Nanobody substitutions against zebrafish centromere protein M

The target is centromere protein M from Danio rerio, and the binder is a 118-residue nanobody.

Target sequence: MALLSPYSKVPELNTATVLLVENEEELQNKLANAIVQHEKDFNVNVRLAKKLPLPVENKEARPRIDLIVFIVSLLSERSLQSAESSLSHLHSDCFLGKVCFLVTDARCGSHTQERLVSVRKLAASHHCPVICAEHRTADGVSAAALRLLNILQVSAGMTPMSTTALYLSTLTRCSLTSDLQEDYLQ

Starting nanobody: EVQLVESGGGLVQPGGSLTLSCAASGSTISSYSMAWYRQAPGKKRELVAGISSRGNSFYMDSVKGRFTISRDNAKNSVYLQMNSLRAEDTAVYYCAAAEVGSYNYPYWGQGTLVTVSS

This is the structural model for those sequences.
């Protein structure tokens, strides 16, 4: 039984790899496209998967994974259950800054608030940040991509201008979409 | 409006290779993000690979190392090189396009069938 390990491969020069894991396979393509379109000071490889474990037959060709993002829709209990199941396939070293949750649909009623609490509890038990995203607009997808790039830069060991402070400030901000949270703080 | 036509599909043995082509017309693709999707019978359409207008690509992990997406803006075309083909790669392959800033792909080709069988 092979666990995904963050240190199984040598890092490429000025290059970071993010793995987007999403049971529904709905947001990951938009997010991948936004990530690769953003201006940035380092190369980003984006890999997509529905769930873990990843296929073993291409293990040798797979680069080091610097950030694993579990995309969870709060409208779907299956989405959360799939993410929970996938977590068991990660080496414990991944939970030292290389895993985060990106949740969608946080404003869709009281059932989503209960599931948001569940995601926060799961993430807290693994010391993982939770990011809320508005995924139904291009601006929301672009904002989520930028937040993930900032986290990726830190998790990959890059030297970002002020990114460490931004990363720390994003760890506690998931109660609404990031746009609404920013409006709240004004 | 951009129109997309795929070609290069066919029957191939496991372990074989194919190159799919997507010819665009009606607009130049230089300002478009492009992608290849596939749909096996009875399954939902899934992304295989994408390539931004700047030439940056992303992949499903299961195909990276076997498949390579590329674009040639001078020929207004996008390609998918498929190597080490497996039975599970059997599907109709679709080319898709979106203008930069779009959150989905509104433009699609009609598809080209790839069958991996002995």
């Amino acid at each position: 039984m092979a666990l995904l390990s963050p240190y199984s491969k040598v890092p490429e020069l000025n290059t970071a790899t993010v793995l987007l894991v999403e049971n529904e396979e709905e947001l990951q393509n938009k997010l991948a496209n936004a990530i690769v379109q953003h201006e940035k000071d380092f190369n980003v490889n984006v890999r997509l998967a529905k769930k873990l474990p990843l296929p073993v037959e291409n293990k040798e060709a797979r680069p080091r994974i610097d950030l694993i993002v579990f995309i969870v829709s709060l409208l779907s209990e299956r989405s959360l259950q799939s993410a929970e199941s996938s977590l068991s396939h990660l080496h414990s070293d991944c939970f030292l800054g290389k895993v985060c949750f990106l949740v969608t649909d946080a404003r869709c009623g009281s059932h989503t608030q209960e599931r948001l609490v569940s995601v926060r509890k799961l993430a807290a038990s693994h010391h993982c940040p939770v990011i809320c995203a508005e995924h139904r607009t291009a601006d929301g997808v672009s904002a989520a991509a930028l937040r993930l790039l900032n986290i990726l830069q830190v998790s990959a060991g890059m030297t970002p201008m002020s990114t460490t402070a931004l990363y720390l400030s994003t760890l506690t901000r998931c109660s609404l979409t990031s746009d609404l949270q920013e409006d709240y703080l004004q | 409006e951009v129109q997309l036509v795929e070609s290069g599909g066919g029957l191939v043995q496991p372990g074989g290779s194919l190159t799919l082509s997507c010819a665009a017309s009606g607009s130049t693709i230089s300002s478009y993000s492009m992608a290849w999707y596939r749909q096996a019978p009875g399954k939902k359409r899934e992304l295989v690979a994408g390539i931004s207008s700047r030439g940056n690509s992303f992949y499903m992990d299961s195909v990276k190392g076997r498949f390579t997406i590329s674009r040639d803006n001078a020929k207004n075309s996008v390609y998918l090189q498929m190597n080490s083909l497996r039975a599970e790669d059997t599907a109709v392959y679709y080319c898709a396009a979106a203008e930069v800033g779009s959150y989905n792909y509104p433009y699609w080709g009609q598809g080209t069938l790839v069958t991996v069988s002995s």

The site includes a target helix carrying N33, V36 and Q37, a strand running from N43 to L48, and nearby helices and loops. Numbering is sequential along each chain, with no antibody scheme. All structures and outcomes here are computed predictions, and nothing is measured in a laboratory. Each step makes substitutions in the template, the best nanobody so far.

1. G101, in the binder's CDR3 loop, only grazes target A138. Is G101Y predicted to improve on the template? Result: No, it is a setback. The tyrosine rests against A138, but binder K44 and Y59 lose hydrogen bonds to the backbone of target E24 and V46. Making room for the ring may disturb the fit elsewhere.

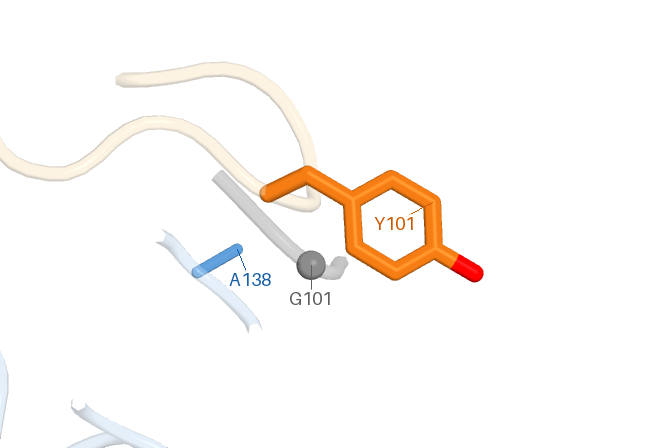
G101Y beside target A138, with the old side chain gray, the new one orange and the target blue. Only one of the repeated predictions is pictured each time, with dashes for its possible hydrogen bonds; the description keeps to bonds found in a majority of the models.

2. In CDR2, S57 brushes target V36, while F58 lies against target A32, N33, V36, V46 and L48. Is S57L+F58N beneficial, detrimental or neutral? Result: Strongly detrimental in the prediction. No reliable binding arrangement emerges. Polar asparagine may suit this largely hydrophobic patch poorly, though the leucine could also be responsible.

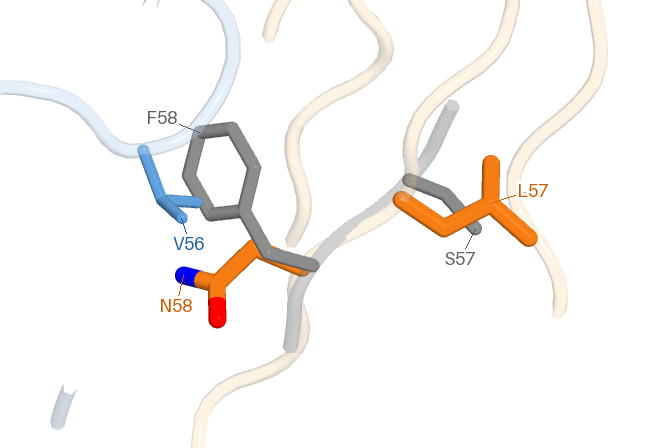
S57L+F58N with the binders superimposed, showing target V56.

3. The same S57 and F58 still face the patch around target V36. Keep or toss S57T+F58L? Result: Keep; predicted binding improves, and this becomes the template. T57 makes a backbone-to-backbone hydrogen bond with target V46, and L58 covers target A32, V36 and V46. Binder S52 also engages V36. Threonine favors extended backbones, which may help it pair with the target strand, but this step cannot separate the substitutions.

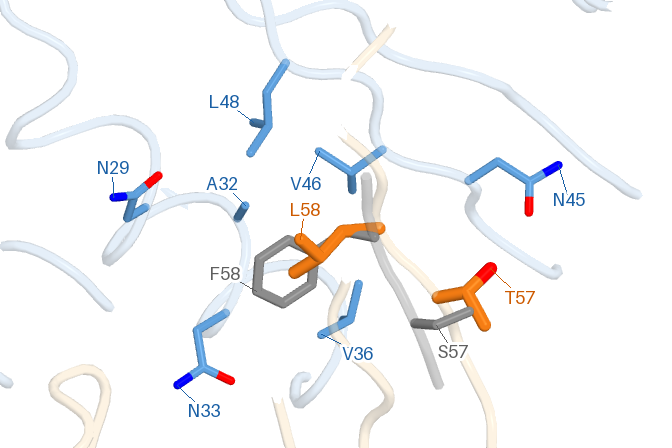
S57T+F58L among target residues including A32, V36 and V46.

4. E99 in CDR3 makes only glancing contact with target Q37. Is E99Y bad news for binding? Result: Yes, predicted binding suffers badly. The nanobody can no longer be placed with confidence. So faint an original contact does not explain the loss; perhaps the ring alters the shape of CDR3.

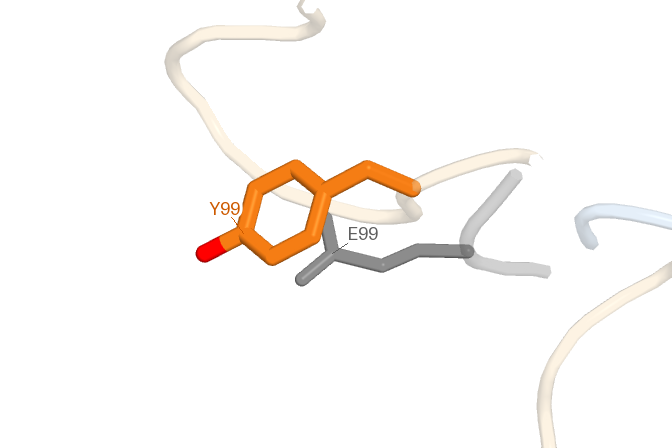
E99Y with the binders superimposed and no target residue close enough to draw.

5. Y103 in CDR3 now nestles against target K30, N33, A34, Q37, A138, V141 and S142, and its backbone hydrogen-bonds to N33. Is Y103W favorable or unfavorable? Result: Predicted to be highly unfavorable. The modelled complex becomes uncertain. Tryptophan is also aromatic, but its double ring may be too large for this space between helices.

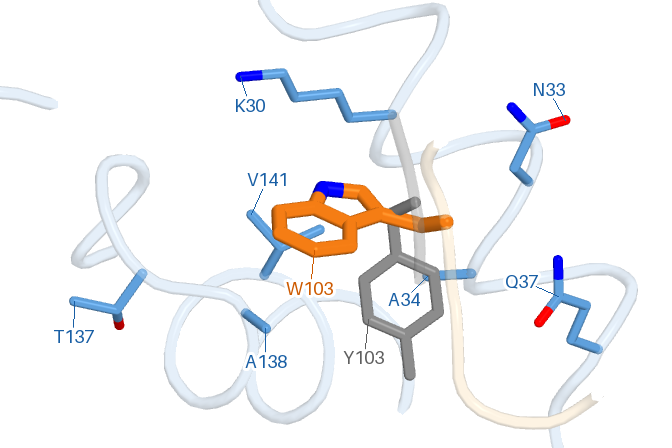
Y103W with target residues including K30, A34, T137 and V141.

6. R54 in CDR2 lies against target E39 and forms a salt bridge with it. Tighter or looser binding after R54A? Result: Much looser, by prediction. The nanobody docks differently, with the A54 backbone hydrogen-bonded to target N58. The long, positive arginine probably helps orient CDR2 toward the acidic E39.

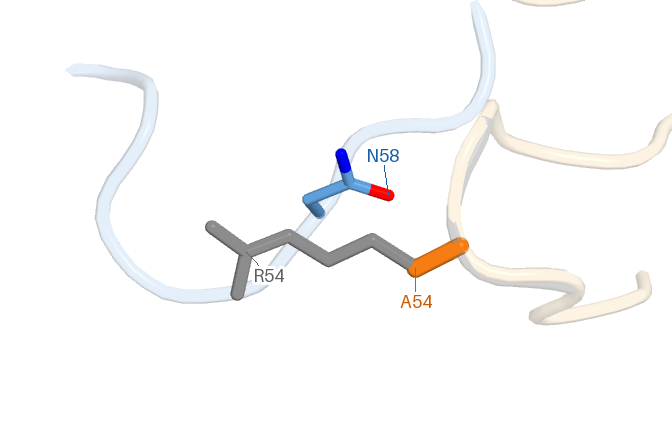
R54A with the binders superimposed, showing target N58.

7. Binder S33, in CDR1, hydrogen-bonds to target N33 and Q37. Would you expect S33H to improve on the template? Result: No, it is a large predicted setback. Histidine presses against Q37 and bonds to it, but gives up N33. Farther away, binder K44 loses its bond to target E24, and binder D61 its salt bridge to target R47. The added bulk may nudge the whole interface.

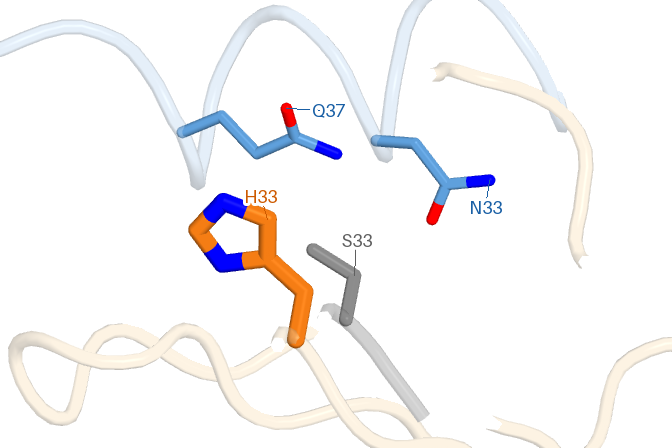
S33H beside target N33 and Q37.

8. Binder S33 therefore stays, bonded to target N33 and Q37. Which label fits S33L: beneficial, detrimental or neutral? Result: Detrimental to computed binding. Leucine touches both residues without hydrogen bonding, and the same K44 and D61 interactions disappear. Since histidine retains a bond yet fares worse, size and shape probably matter alongside polarity.

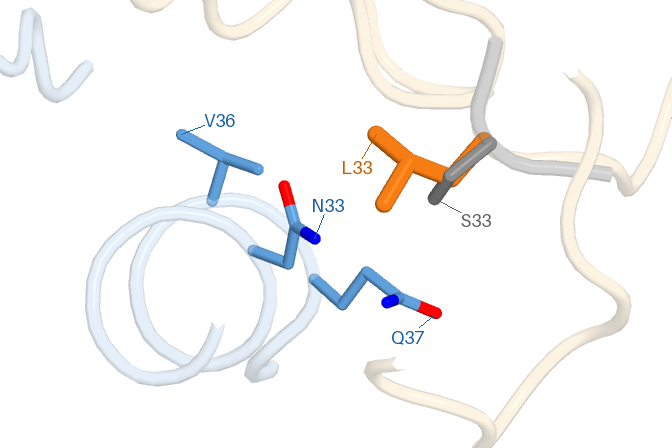
S33L beside target N33, V36 and Q37.

9. S53 in CDR2 has no consistent contact with the target in this template. Do we keep or toss S53T? Result: Keep; predicted binding improves slightly, and T53 joins the template. It has no consistent contact either, but binder N56 switches its hydrogen bond from the backbone of target V36 to that of V44. Any benefit seems indirect, perhaps through loop shape.

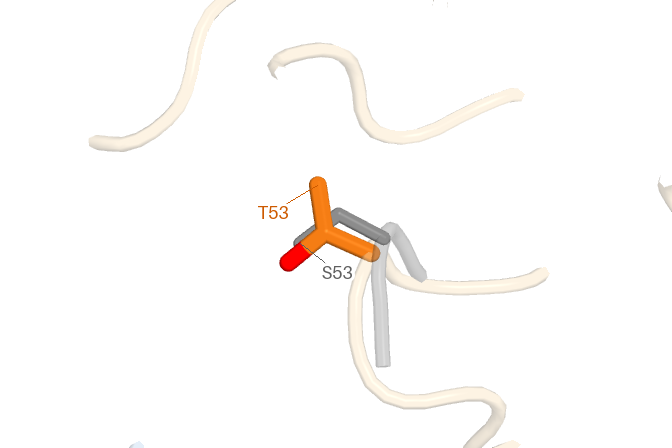
S53T, with no target residue close enough to draw.

10. Binder Y103 spans target K30, A34, Q37, A138, V141 and S142, with its backbone bonded to N33. Does Y103T spell trouble? Result: Yes, expected binding falls sharply. No dependable docking is found. Threonine retains a hydroxyl but probably lacks the reach to bridge the two helices.

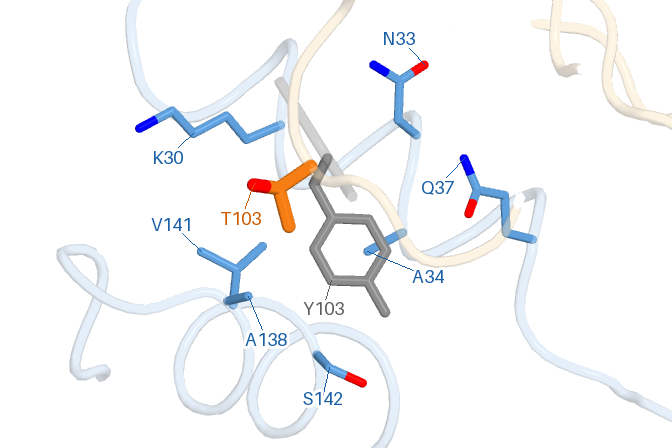
Y103T with target residues including K30, Q37 and V141.

11. Binder S33 bonds to target N33 and touches Q37, while binder Y103 sits between the helices. Is S33G+Y103H favorable or unfavorable? Result: Very unfavorable in the prediction. The nanobody's placement is unresolved. Glycine removes a hydrogen-bonding group and histidine offers a smaller, more polar ring, so either or both could be responsible.

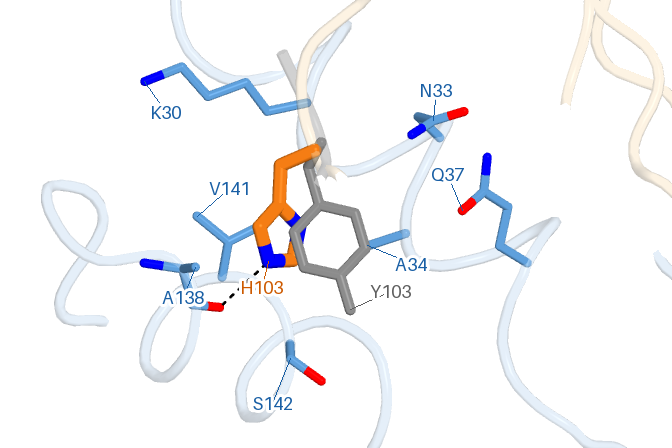
Y103H, from S33G+Y103H, with target residues including N33, Q37 and A138.

12. Binder L58 covers target A32, V36 and V46. Is binding tighter or looser after the reversion L58F? Result: Neither, really; the prediction is about the same, and the template keeps leucine. Phenylalanine also reaches target N33 and L48, but binder L47 loses contact with L48, and binder S52 its bond to V36. The gains and losses may cancel.

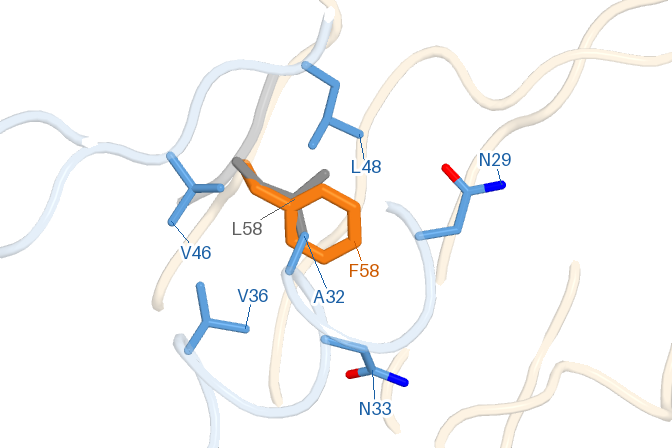
L58F among target residues including A32, N33, V36, V46 and L48.

13. Binder Y103 still reaches from target K30 and A34 across to A138 and V141. Is Y103S predicted to be an improvement? Result: No, it is far worse. There is no trustworthy arrangement to inspect. Serine presumably leaves most of the ring's space empty, and its hydroxyl cannot compensate.

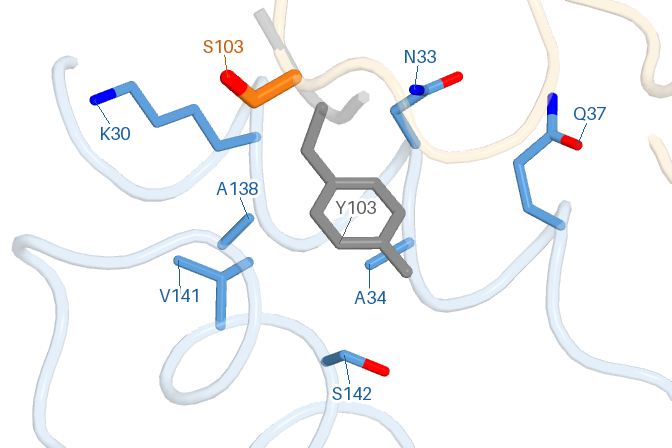
Y103S with target residues including K30, A34, A138 and V141.

14. With the ring of binder Y103 against those same helices, is Y103F beneficial, detrimental or neutral? Result: Detrimental to predicted binding. Phenylalanine preserves the packing and the backbone bond to target N33, although binder K44 loses its bond to target E24. The local contacts do not explain the decline. Tyrosine's hydroxyl appears to contribute, without an identified bonding partner.

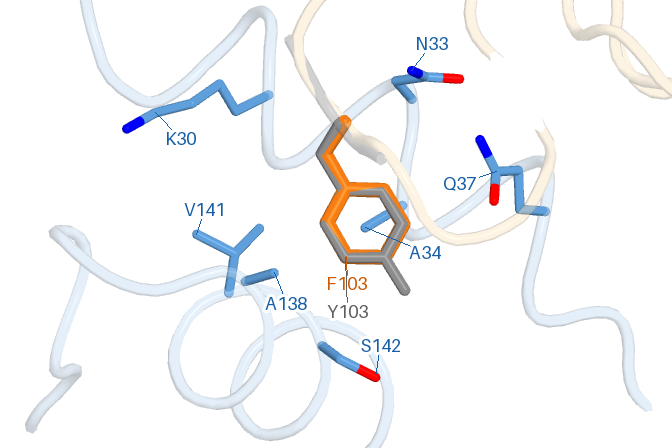
Y103F with target residues including N33, A34, V141 and S142.

15. Binder T57 pairs with the backbone of target V46, and L58 touches target A32, V36 and V46. Keep or toss T57S+L58F? Result: Toss; modelled binding worsens greatly. The nanobody shifts, S57 loses the pairing, and binder S52 lets go of V36. F58 meets target N29, A32, N33, V46 and L48. Because L58F alone is neutral in step 12, the loss points to T57S, suggesting that threonine also drives the gain in step 3.

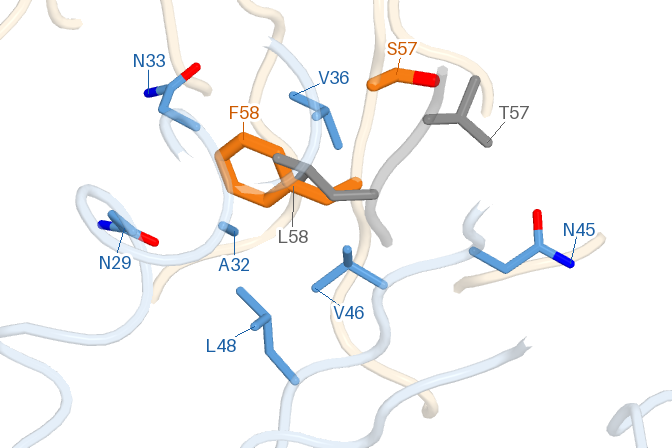
T57S+L58F among target residues including N29, V36, V46 and L48.

16. In CDR2, S52 touches target V36 and bonds to its backbone, while Y59 pairs backbone to backbone with target V46 and L48. Is S52L+Y59N bad news? Result: Yes, predicted binding drops steeply. No convincing complex forms in the model. Leucine may crowd V36, and asparagine may support strand pairing less well, but their effects cannot be separated.

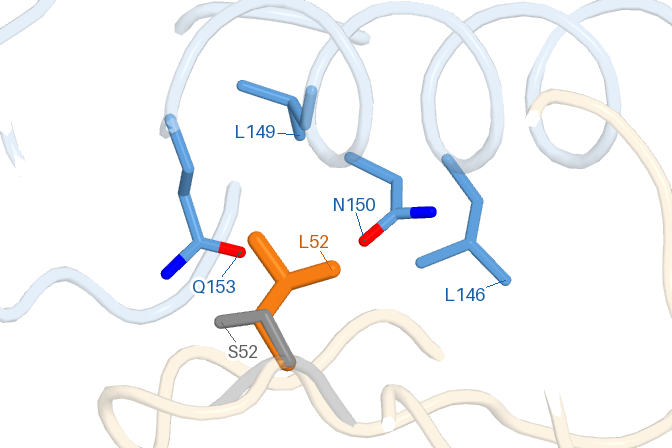
S52L, from S52L+Y59N, with the binders superimposed, showing target L146, L149, N150 and Q153.

17. Y105 in CDR3 leans on target N33 and hydrogen-bonds to it. Would you call Y105Q favorable or unfavorable? Result: Strongly unfavorable, as computed. The binding geometry becomes uncertain. Glutamine can also form hydrogen bonds, so the ring's shape and packing probably matter.

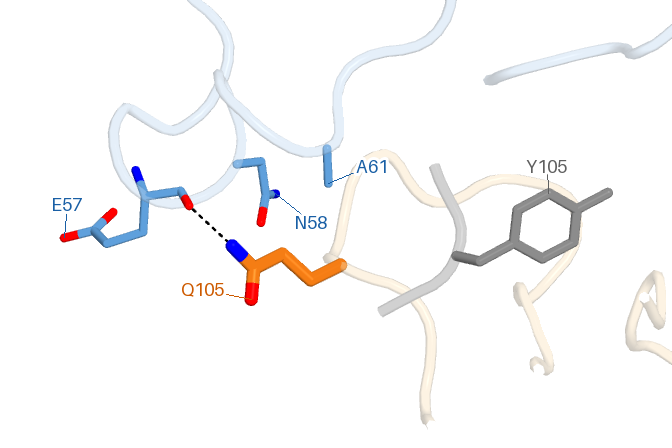
Y105Q with the binders superimposed, showing target E57, N58 and A61.

18. S102 in CDR3 uses its backbone to hydrogen-bond to target N33 and Q37. Tighter or looser after S102N? Result: Slightly tighter in the prediction, so N102 enters the template. Those bonds persist. Elsewhere, binder N56 regains its bond to target V36, while binder R86 loses one to target N58. The contacts offer no clear explanation for the small gain.

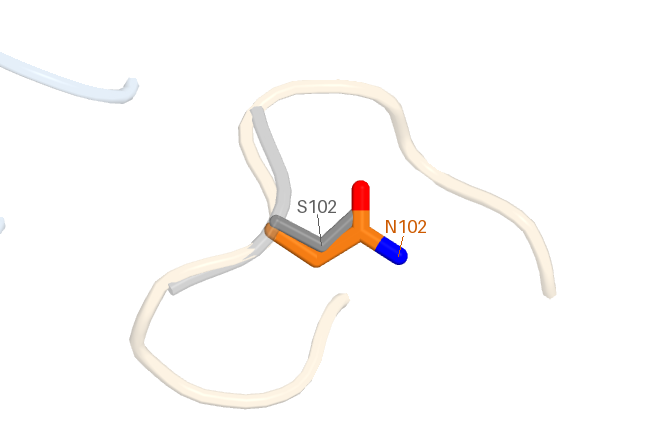
S102N, with no target residue close enough to draw.

19. The backbone of binder G101 bonds to target Q37, and binder Y103 lies between the helices bearing target A34 and V141. Is G101S+Y103N beneficial, detrimental or neutral? Result: Severely detrimental to expected binding. The nanobody has no well-defined position. Losing the ring is a plausible cause, given the other substitutions at 103, though replacing the flexible glycine may contribute.

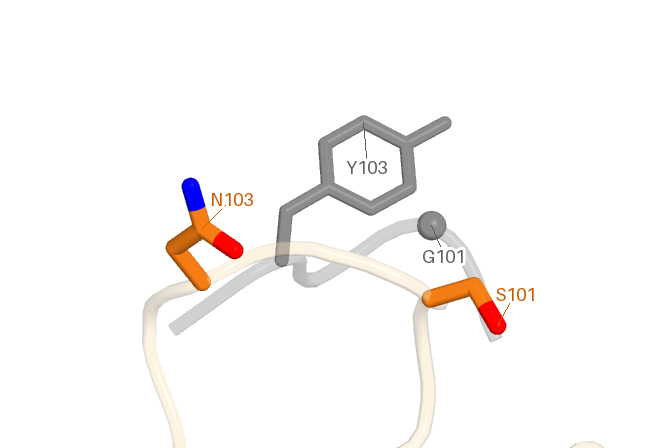
G101S+Y103N with the binders superimposed and no target residue close enough to draw.

The best design overall is the template from step 18. It carries S53T+S57T+F58L+S102N, has a confidently modelled interface, and is predicted to bind far better than the starting nanobody.

Final nanobody: EVQLVESGGGLVQPGGSLTLSCAASGSTISSYSMAWYRQAPGKKRELVAGISTRGNTLYMDSVKGRFTISRDNAKNSVYLQMNSLRAEDTAVYYCAAAEVGNYNYPYWGQGTLVTVSS

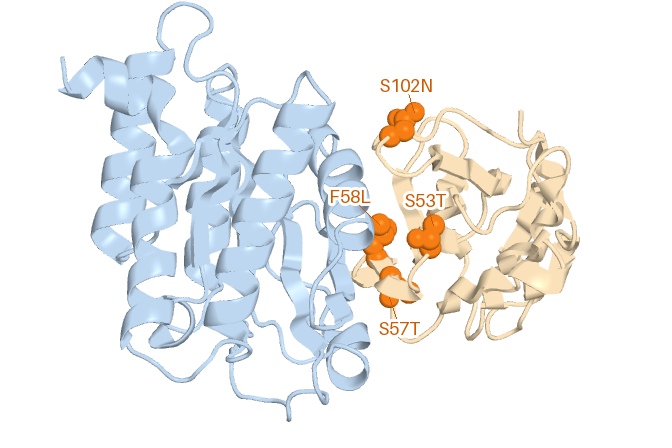
The final complex, with the target pale blue, the binder pale orange and the side chains of S53T+S57T+F58L+S102N as orange spheres.

What, then, does this target want from a binder? Along its strand, the predictions favor backbone pairing from binder T57, Y59 and D61 to target V46 and L48, with threonine preferred over serine at 57. Binder position 58 suits a hydrophobic side chain, either leucine or phenylalanine beside T57. Framework residues D61 and R86 add salt bridges, although neither is tested by substitution.

At the target's helices, the predictions favor tyrosine at binder positions 103 and 105, a small serine at 33 and glycine at 101. They also favor binder R54 beside target E39, with slight, apparently indirect gains from T53 and N102. They argue against bulk at binder positions 33, 99 and 101, against trimming R54, and against every replacement tried for Y103, where even phenylalanine carries a predicted cost.